# Minibinder substitutions against a BON domain-containing protein

The target is a BON domain-containing protein from Pseudomonadota.

Target sequence: MVHDGDASNTGINKRDRDDNTLTPMDQMNNPADLKITQEIRQALMKDEFSMDAKNIKVITRNGAVTLRGPVKTAAERESISALVKAMPGIKSIDNQLQVK

Starting binder sequence: SNPKAQAVKEKTMKKFLGLVKAGKDDDENFYKLGEELIKELEKVLPSPGAIKAELNKFEKELFAFAKKNGISREVAIEFMLDVVQAFVILLVQ

This is the structural model for those sequences.
Amino acid sequence: MVHDGDASNTGINKRDRDDNTLTPMDQMNNPADLKITQEIRQALMKDEFSMDAKNIKVITRNGAVTLRGPVKTAAERESISALVKAMPGIKSIDNQLQVK
Amino acid sequence: SNPKAQAVKEKTMKKFLGLVKAGKDDDENFYKLGEELIKELEKVLPSPGAIKAELNKFEKELFAFAKKNGISREVAIEFMLDVVQAFVILLVQ
Repeated sequence: MVHDGDASNTGINKRDRDDNTLTPMDQMNNPADLKITQEIRQALMKDEFSMDAKNIKVITRNGAVTLRGPVKTAAERESISALVKAMPGIKSIDNQLQVK
Repeated sequence: SNPKAQAVKEKTMKKFLGLVKAGKDDDENFYKLGEELIKELEKVLPSPGAIKAELNKFEKELFAFAKKNGISREVAIEFMLDVVQAFVILLVQ
């Protein structure tokens, strides 16, 4: 239901769409961000990384990378951070990886 | 428009609901289901580009399906993140 309190808009119900909330497909529709995510995912396929590391979530928005999920060791967490920092086009890293 | 792709998407959404209701909405189960979705779409769509277009539609359908079934948008987003990652791993590299 549209609740623009002034006639046909929902000024009091602006929460029905949060324009600042990006969806997972928004990453896929930005070619620069997709390339960054692809390169990170490809690097994580190396045998040196645990199965947990291969399944972490990588969220790239305008060059800002967020990393979430479990990894096996602190060394692995730091190795992933270093690999991401080396990627061209990275503007920031939010490393939310947790050692299990 | 592709009835086989639509059937795959609807089956996936039913499995997603099943995982959530069973308390199995963890990353491992979500990634496996996302991987299944991508592999099944590959069987019925001609290219990674066609699959990406279908995933844009799937995301909107998934958010509506989750809302209809009382599942939070945040849980649906977590599943969709795993779907996107499966797509990148399997088809974009």

All structures here are computer models, and every effect on binding is predicted from those models rather than measured.

## K52F

K52F, in binder helix 3, ranks about level with the starting design. The lysine lies against target M28 and N29 and hydrogen-bonds to the M28 backbone. Phenylalanine gives up that bond but also reaches target M25, while binder Q85 gains a hydrogen bond to the backbone of target I56. These changes may offset one another. The starting design remains the incumbent, the design on which the next variant is built.

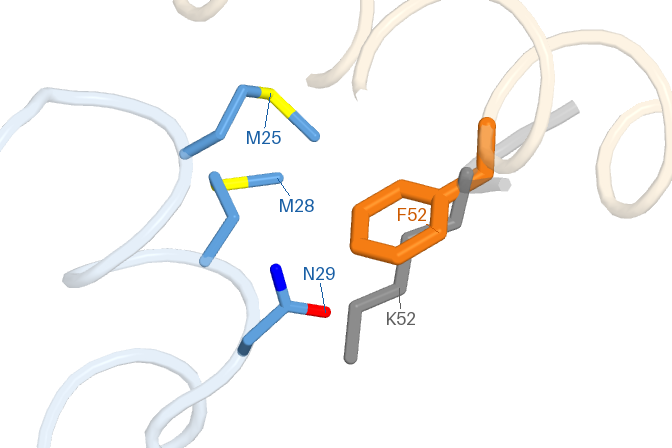
K52F beside target M25, M28 and N29, with the old side chain in gray, the new one in orange and target residues in blue. These views use one predicted model apiece and draw its polar contacts as dashes; the description keeps to bonds found in a majority of the models.

## L55W

Also in helix 3, L55W is predicted to bind more weakly. Leucine and tryptophan both rest against target M25, so the larger ring finds no new partner. Binder Q85 gains a hydrogen bond to the backbone of target V58, but binder K52 loses contact with target N29. The extra bulk may disturb the local fit, and leucine stays.

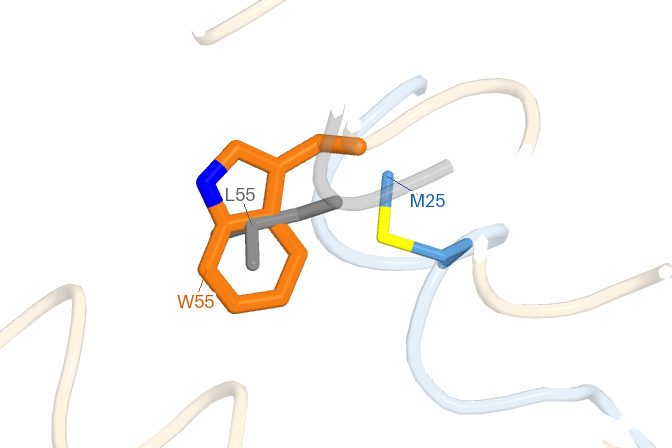
L55W next to target M25.

## K52H

The K52H variant ranks better and becomes the incumbent. Like lysine, histidine touches target M28 and hydrogen-bonds to its backbone, but it also turns the contact with target N29 into a hydrogen bond. A compact ring whose nitrogens can donate or accept such bonds plausibly suits this spot, where a nonpolar methionine adjoins a polar asparagine.

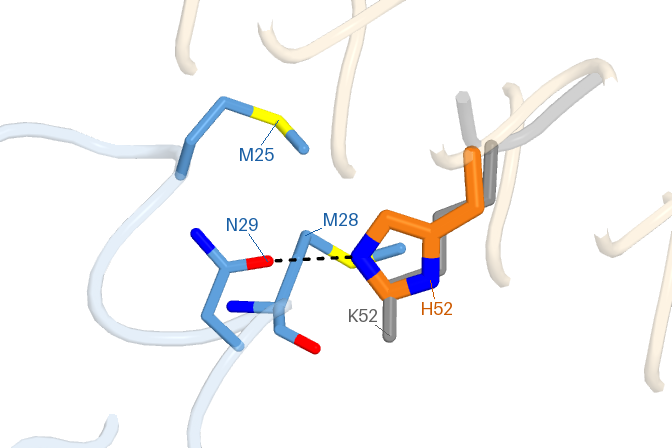
K52H with target M25, M28 and N29.

## I71W

I71W, in a binder loop, leaves predicted binding about the same. Neither side chain keeps a steady hold on the target. A salt bridge appears nearby between binder R73 and target D19, but it brings no evident advantage, and the substitution is not kept.

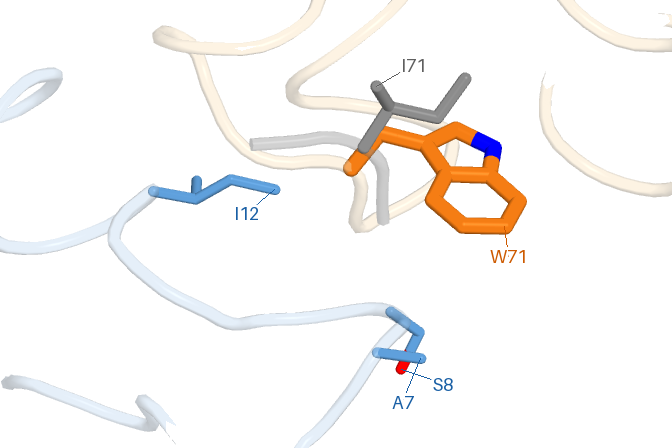
I71W with target A7, S8 and I12, the old binder overlaid on the new pose.

## L55K

Putting lysine at binder position 55 is expected to hurt. It still meets target M25, but brings a charge to a nonpolar contact that leucine probably serves better. Binder H52 also loses its hydrogen bond to the target M28 backbone, though that need not be the cause. The incumbent keeps L55.

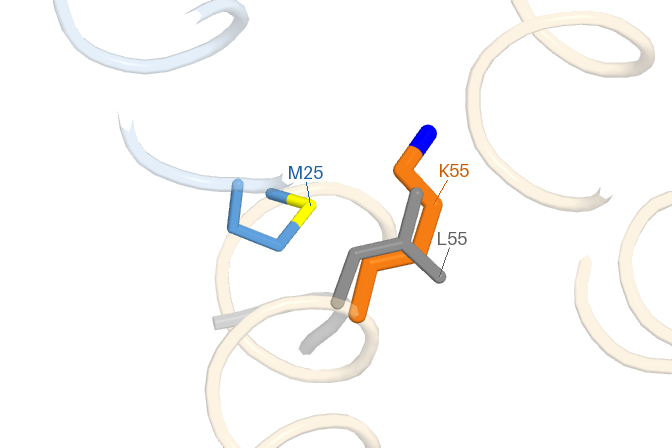
L55K alongside target M25.

## D27E

D27E, in helix 2, makes no appreciable difference to the ranking. Aspartate and glutamate each form a salt bridge with target K57, whose flexible side chain can presumably accommodate either length of acid. D27 is retained.

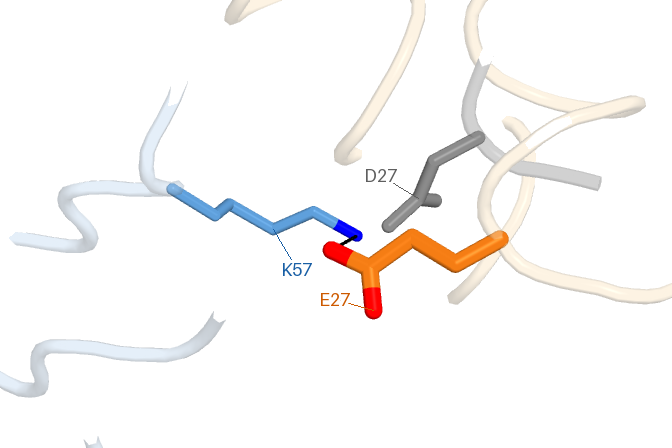
D27E and target K57.

## V84E

In helix 4, V84E is a predicted loss. Valine sits against target P24 and M28. Glutamate keeps M28 and hydrogen-bonds to target Q27, but lets go of P24. The new bond apparently cannot repay the lost nonpolar contact and the cost of drawing a carboxylate partly out of water, so valine stays.

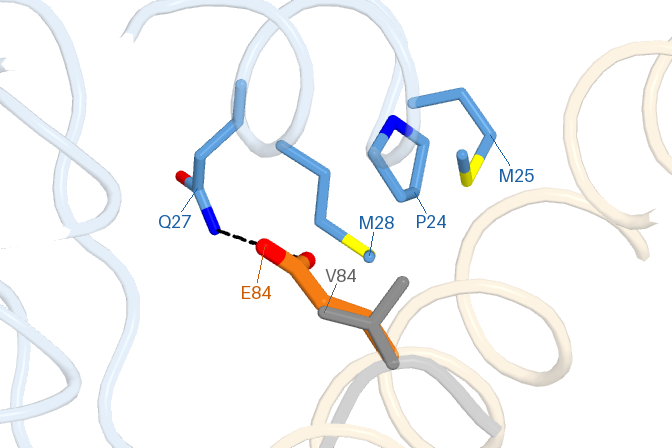
V84E among target P24, M25, Q27 and M28.

## K67Y

The helix 3 substitution K67Y ranks alongside the incumbent and is set aside. Neither lysine nor tyrosine makes a lasting target contact, which fits the indifference to trading a charge for an aromatic ring.

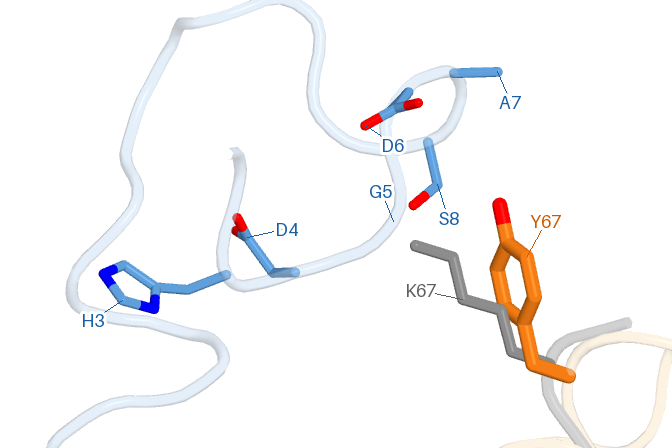
K67Y with the target stretch from H3 to S8.

## H52Y

H52Y is expected to be a far weaker binder. Tyrosine preserves the contact with target M28 and the hydrogen bond to N29, and it adds M25, but it lacks histidine's bond to the M28 backbone. Its greater length may strain the fit. The contacts do not explain so large a drop, especially as phenylalanine also lacks that backbone bond and ranks level with lysine. H52 stays.

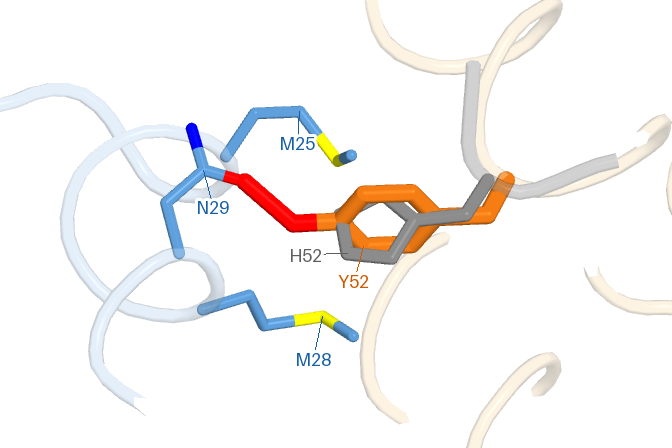
H52Y near target M25, M28 and N29.

## L55M

With L55M, predicted binding is essentially unchanged. Methionine maintains leucine's contact with target M25 and extends to M28. Taken with the tryptophan and lysine variants, this suggests that the position prefers a medium-sized nonpolar side chain. The incumbent carries on with leucine.

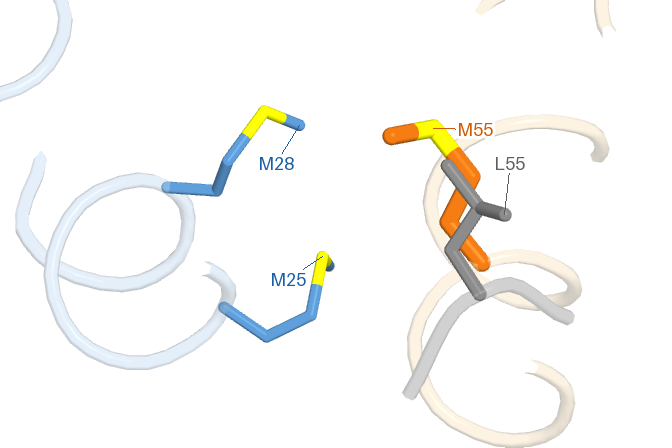
L55M beside target M25 and M28.

## L81K

L81K, in helix 4, ranks far worse and is discarded. Leucine nestles against target P24 and I59, whereas the lysine variant cannot be placed reliably on the target, so its contacts are uncertain. A reasonable inference is that this nonpolar patch tolerates a charge poorly.

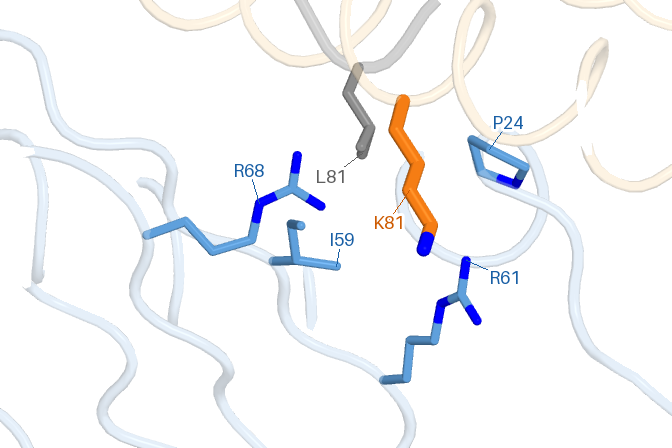
L81K with target P24, I59, R61 and R68.

## H52D

A large predicted loss follows from H52D. Histidine's hydrogen bonds to target N29 and the M28 backbone disappear, and aspartate only grazes target M25 and M28. It is probably too short to fill the space, and its carboxylate is a poor partner for methionines. Histidine is retained.

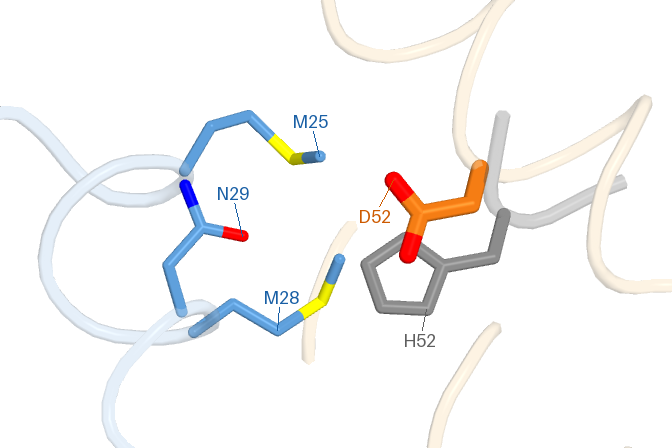
H52D shown with target M25, M28 and N29.

## V92Q

V92Q, at the end of helix 4, is expected neither to help nor to hurt. Valine leans on target Q38, while glutamine hydrogen-bonds to the Q38 backbone and touches target Q42. The position seems to accept either a polar or a nonpolar arrangement, and V92 remains.

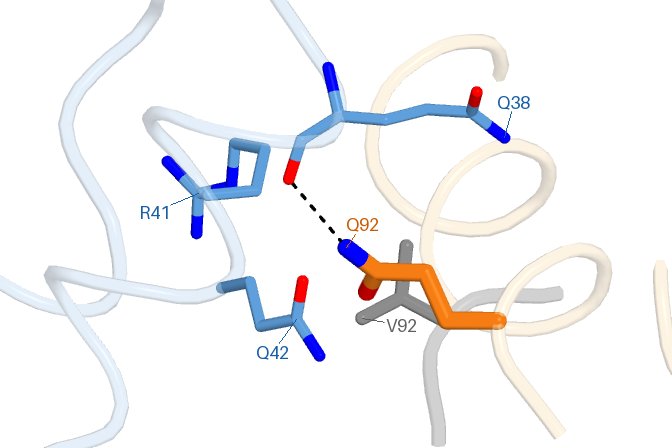
V92Q next to target Q38, R41 and Q42.

## K67H

The K67H variant ranks about the same as the incumbent and is not adopted. Position 67 again has no persistent target contact. Binder H52 loses its hydrogen bond to the target M28 backbone without an evident penalty, which suggests that this bond is not the main source of histidine's advantage at position 52.

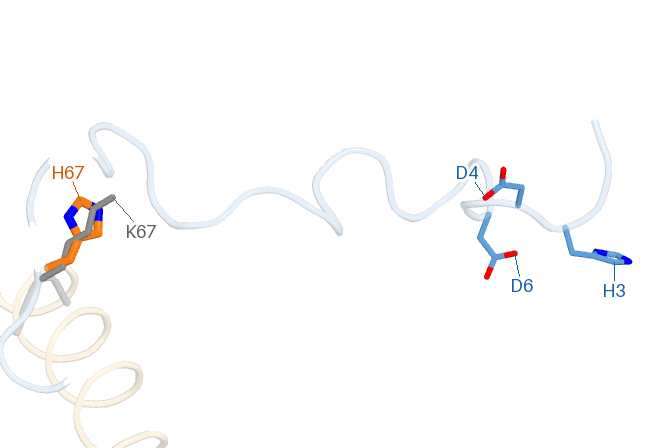
K67H with target H3, D4 and D6.

## L37F

L37F, in binder helix 2, is predicted to bind more tightly and joins K52H in the incumbent. Neither leucine nor phenylalanine steadily touches the target, but binder V88 gains a contact with target T37. The larger ring may adjust the binder's internal packing and so the presentation of helix 4, although the contacts do not establish that mechanism.

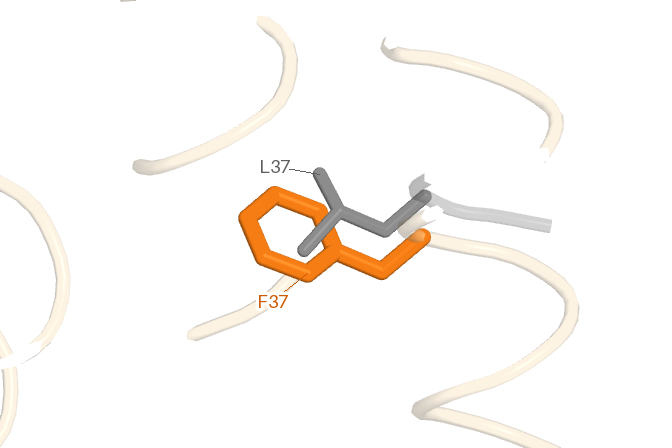
L37F, with no target residue close enough to be drawn.

## Y31R

Y31R, also in helix 2, brings a predicted gain. Tyrosine has no stable target contact, whereas arginine reaches target N55, and binder V92 picks up target R41. A long, flexible side chain with a polar tip may suit the asparagine's surroundings, though no hydrogen bond or salt bridge appears for it. The incumbent now carries Y31R, L37F and K52H.

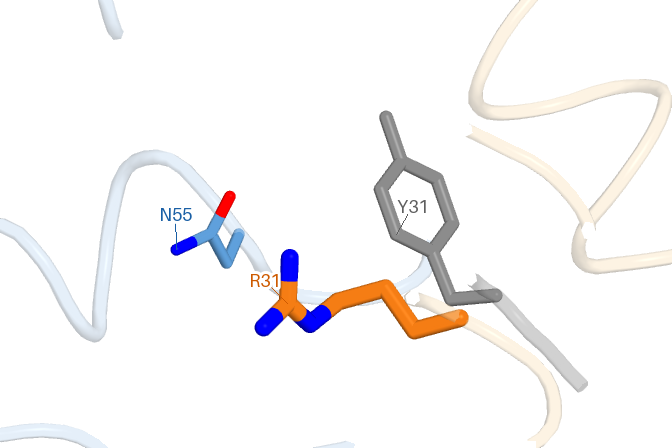
Y31R beside target N55.

## L81S

The L81S variant is expected to be a weaker binder. In the incumbent, leucine spans target P24, K57 and I59, and the small serine scarcely reaches them. A new contact between binder N56 and target M25 does not make up the difference. Together with L81K, this points to a need for nonpolar bulk, and leucine stays.

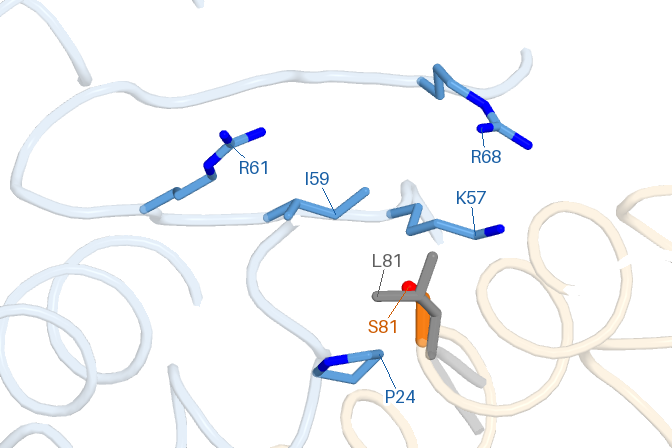
L81S among target P24, K57, I59, R61 and R68.

## F87Y

F87Y, in helix 4, produces no clear predicted change. Both rings lie against target M28, and the added hydroxyl finds no hydrogen-bond partner on the target. Binder Q85 loses a packing contact with target K57 at no apparent cost. F87 is kept.

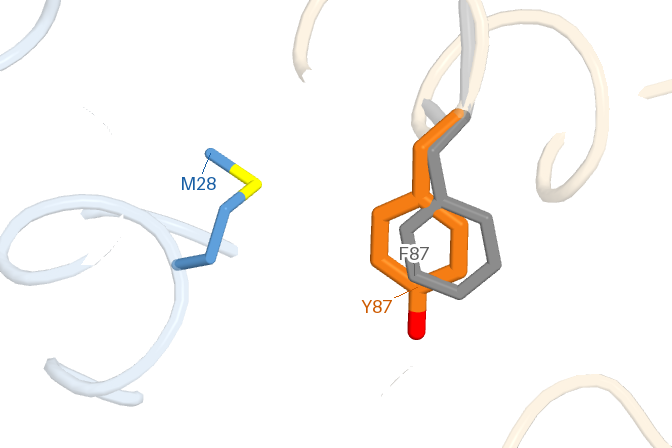
F87Y and target M28.

## Q85V

Q85V, in the same helix, ranks on a par with the incumbent and is not carried forward. Glutamine touches target R41 and K57 and hydrogen-bonds to the backbone of target N55, I56 and K57. Valine retains the packing without the bonds. Those bonds may add little net benefit, since polar groups must give up bonds to water to form them.

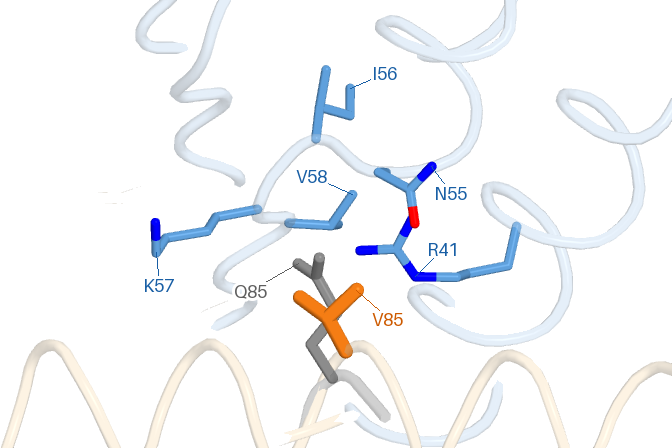
Q85V with target R41, N55, I56, K57 and V58.

## The design with Y31R, L37F and K52H

The best design overall combines Y31R, L37F and K52H. It ranks far better than the starting design, and its interface is modelled with confidence.

Final binder sequence: SNPKAQAVKEKTMKKFLGLVKAGKDDDENFRKLGEEFIKELEKVLPSPGAIHAELNKFEKELFAFAKKNGISREVAIEFMLDVVQAFVILLVQ

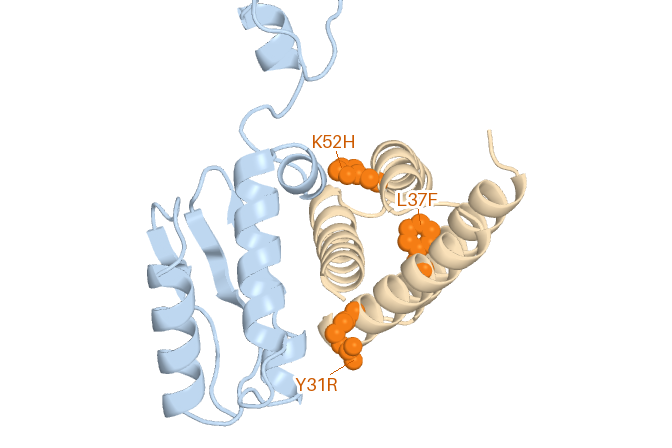
The whole final complex, with the target in pale blue, the binder in pale orange and side chains that differ from the start as orange spheres.

## What this target wants from a binder

The predictions favor a nonpolar face, built from binder helices 3 and 4, over target P24, M25, M28 and I59. Binder position 81 does best with leucine, as serine ranks worse and lysine far worse. Position 55 accepts leucine or methionine but disfavors tryptophan and lysine, and position 84 prefers valine to glutamate. Binder I77, M80 and F87 extend this face, with tyrosine tolerated at 87, while V88, I89 and V92 meet the target helix around Q38 and R41.

Among the polar contacts, the predictions favor histidine at binder position 52, touching target M28 and hydrogen-bonding to N29. Lysine ranks below it, phenylalanine only matches lysine, and tyrosine and aspartate bring large predicted losses. Either acid at binder position 27 pairs with target K57. In the final model, binder D82 and E78 form salt bridges with target K57 and R68 respectively, binder N56 hydrogen-bonds to target N29, and binder E59 to target T23 and the M25 backbone, but no variant tests their worth.

In helix 2, the predictions favor arginine at 31, which reaches target N55, and phenylalanine at 37, which appears to act indirectly. Binder positions 67, 71, 85 and 92 are indifferent to the substitutions tried. Above all, the predictions argue against placing charge in the nonpolar face, shrinking L81 to a small polar residue, or assuming that an extra hydrogen bond means a better design.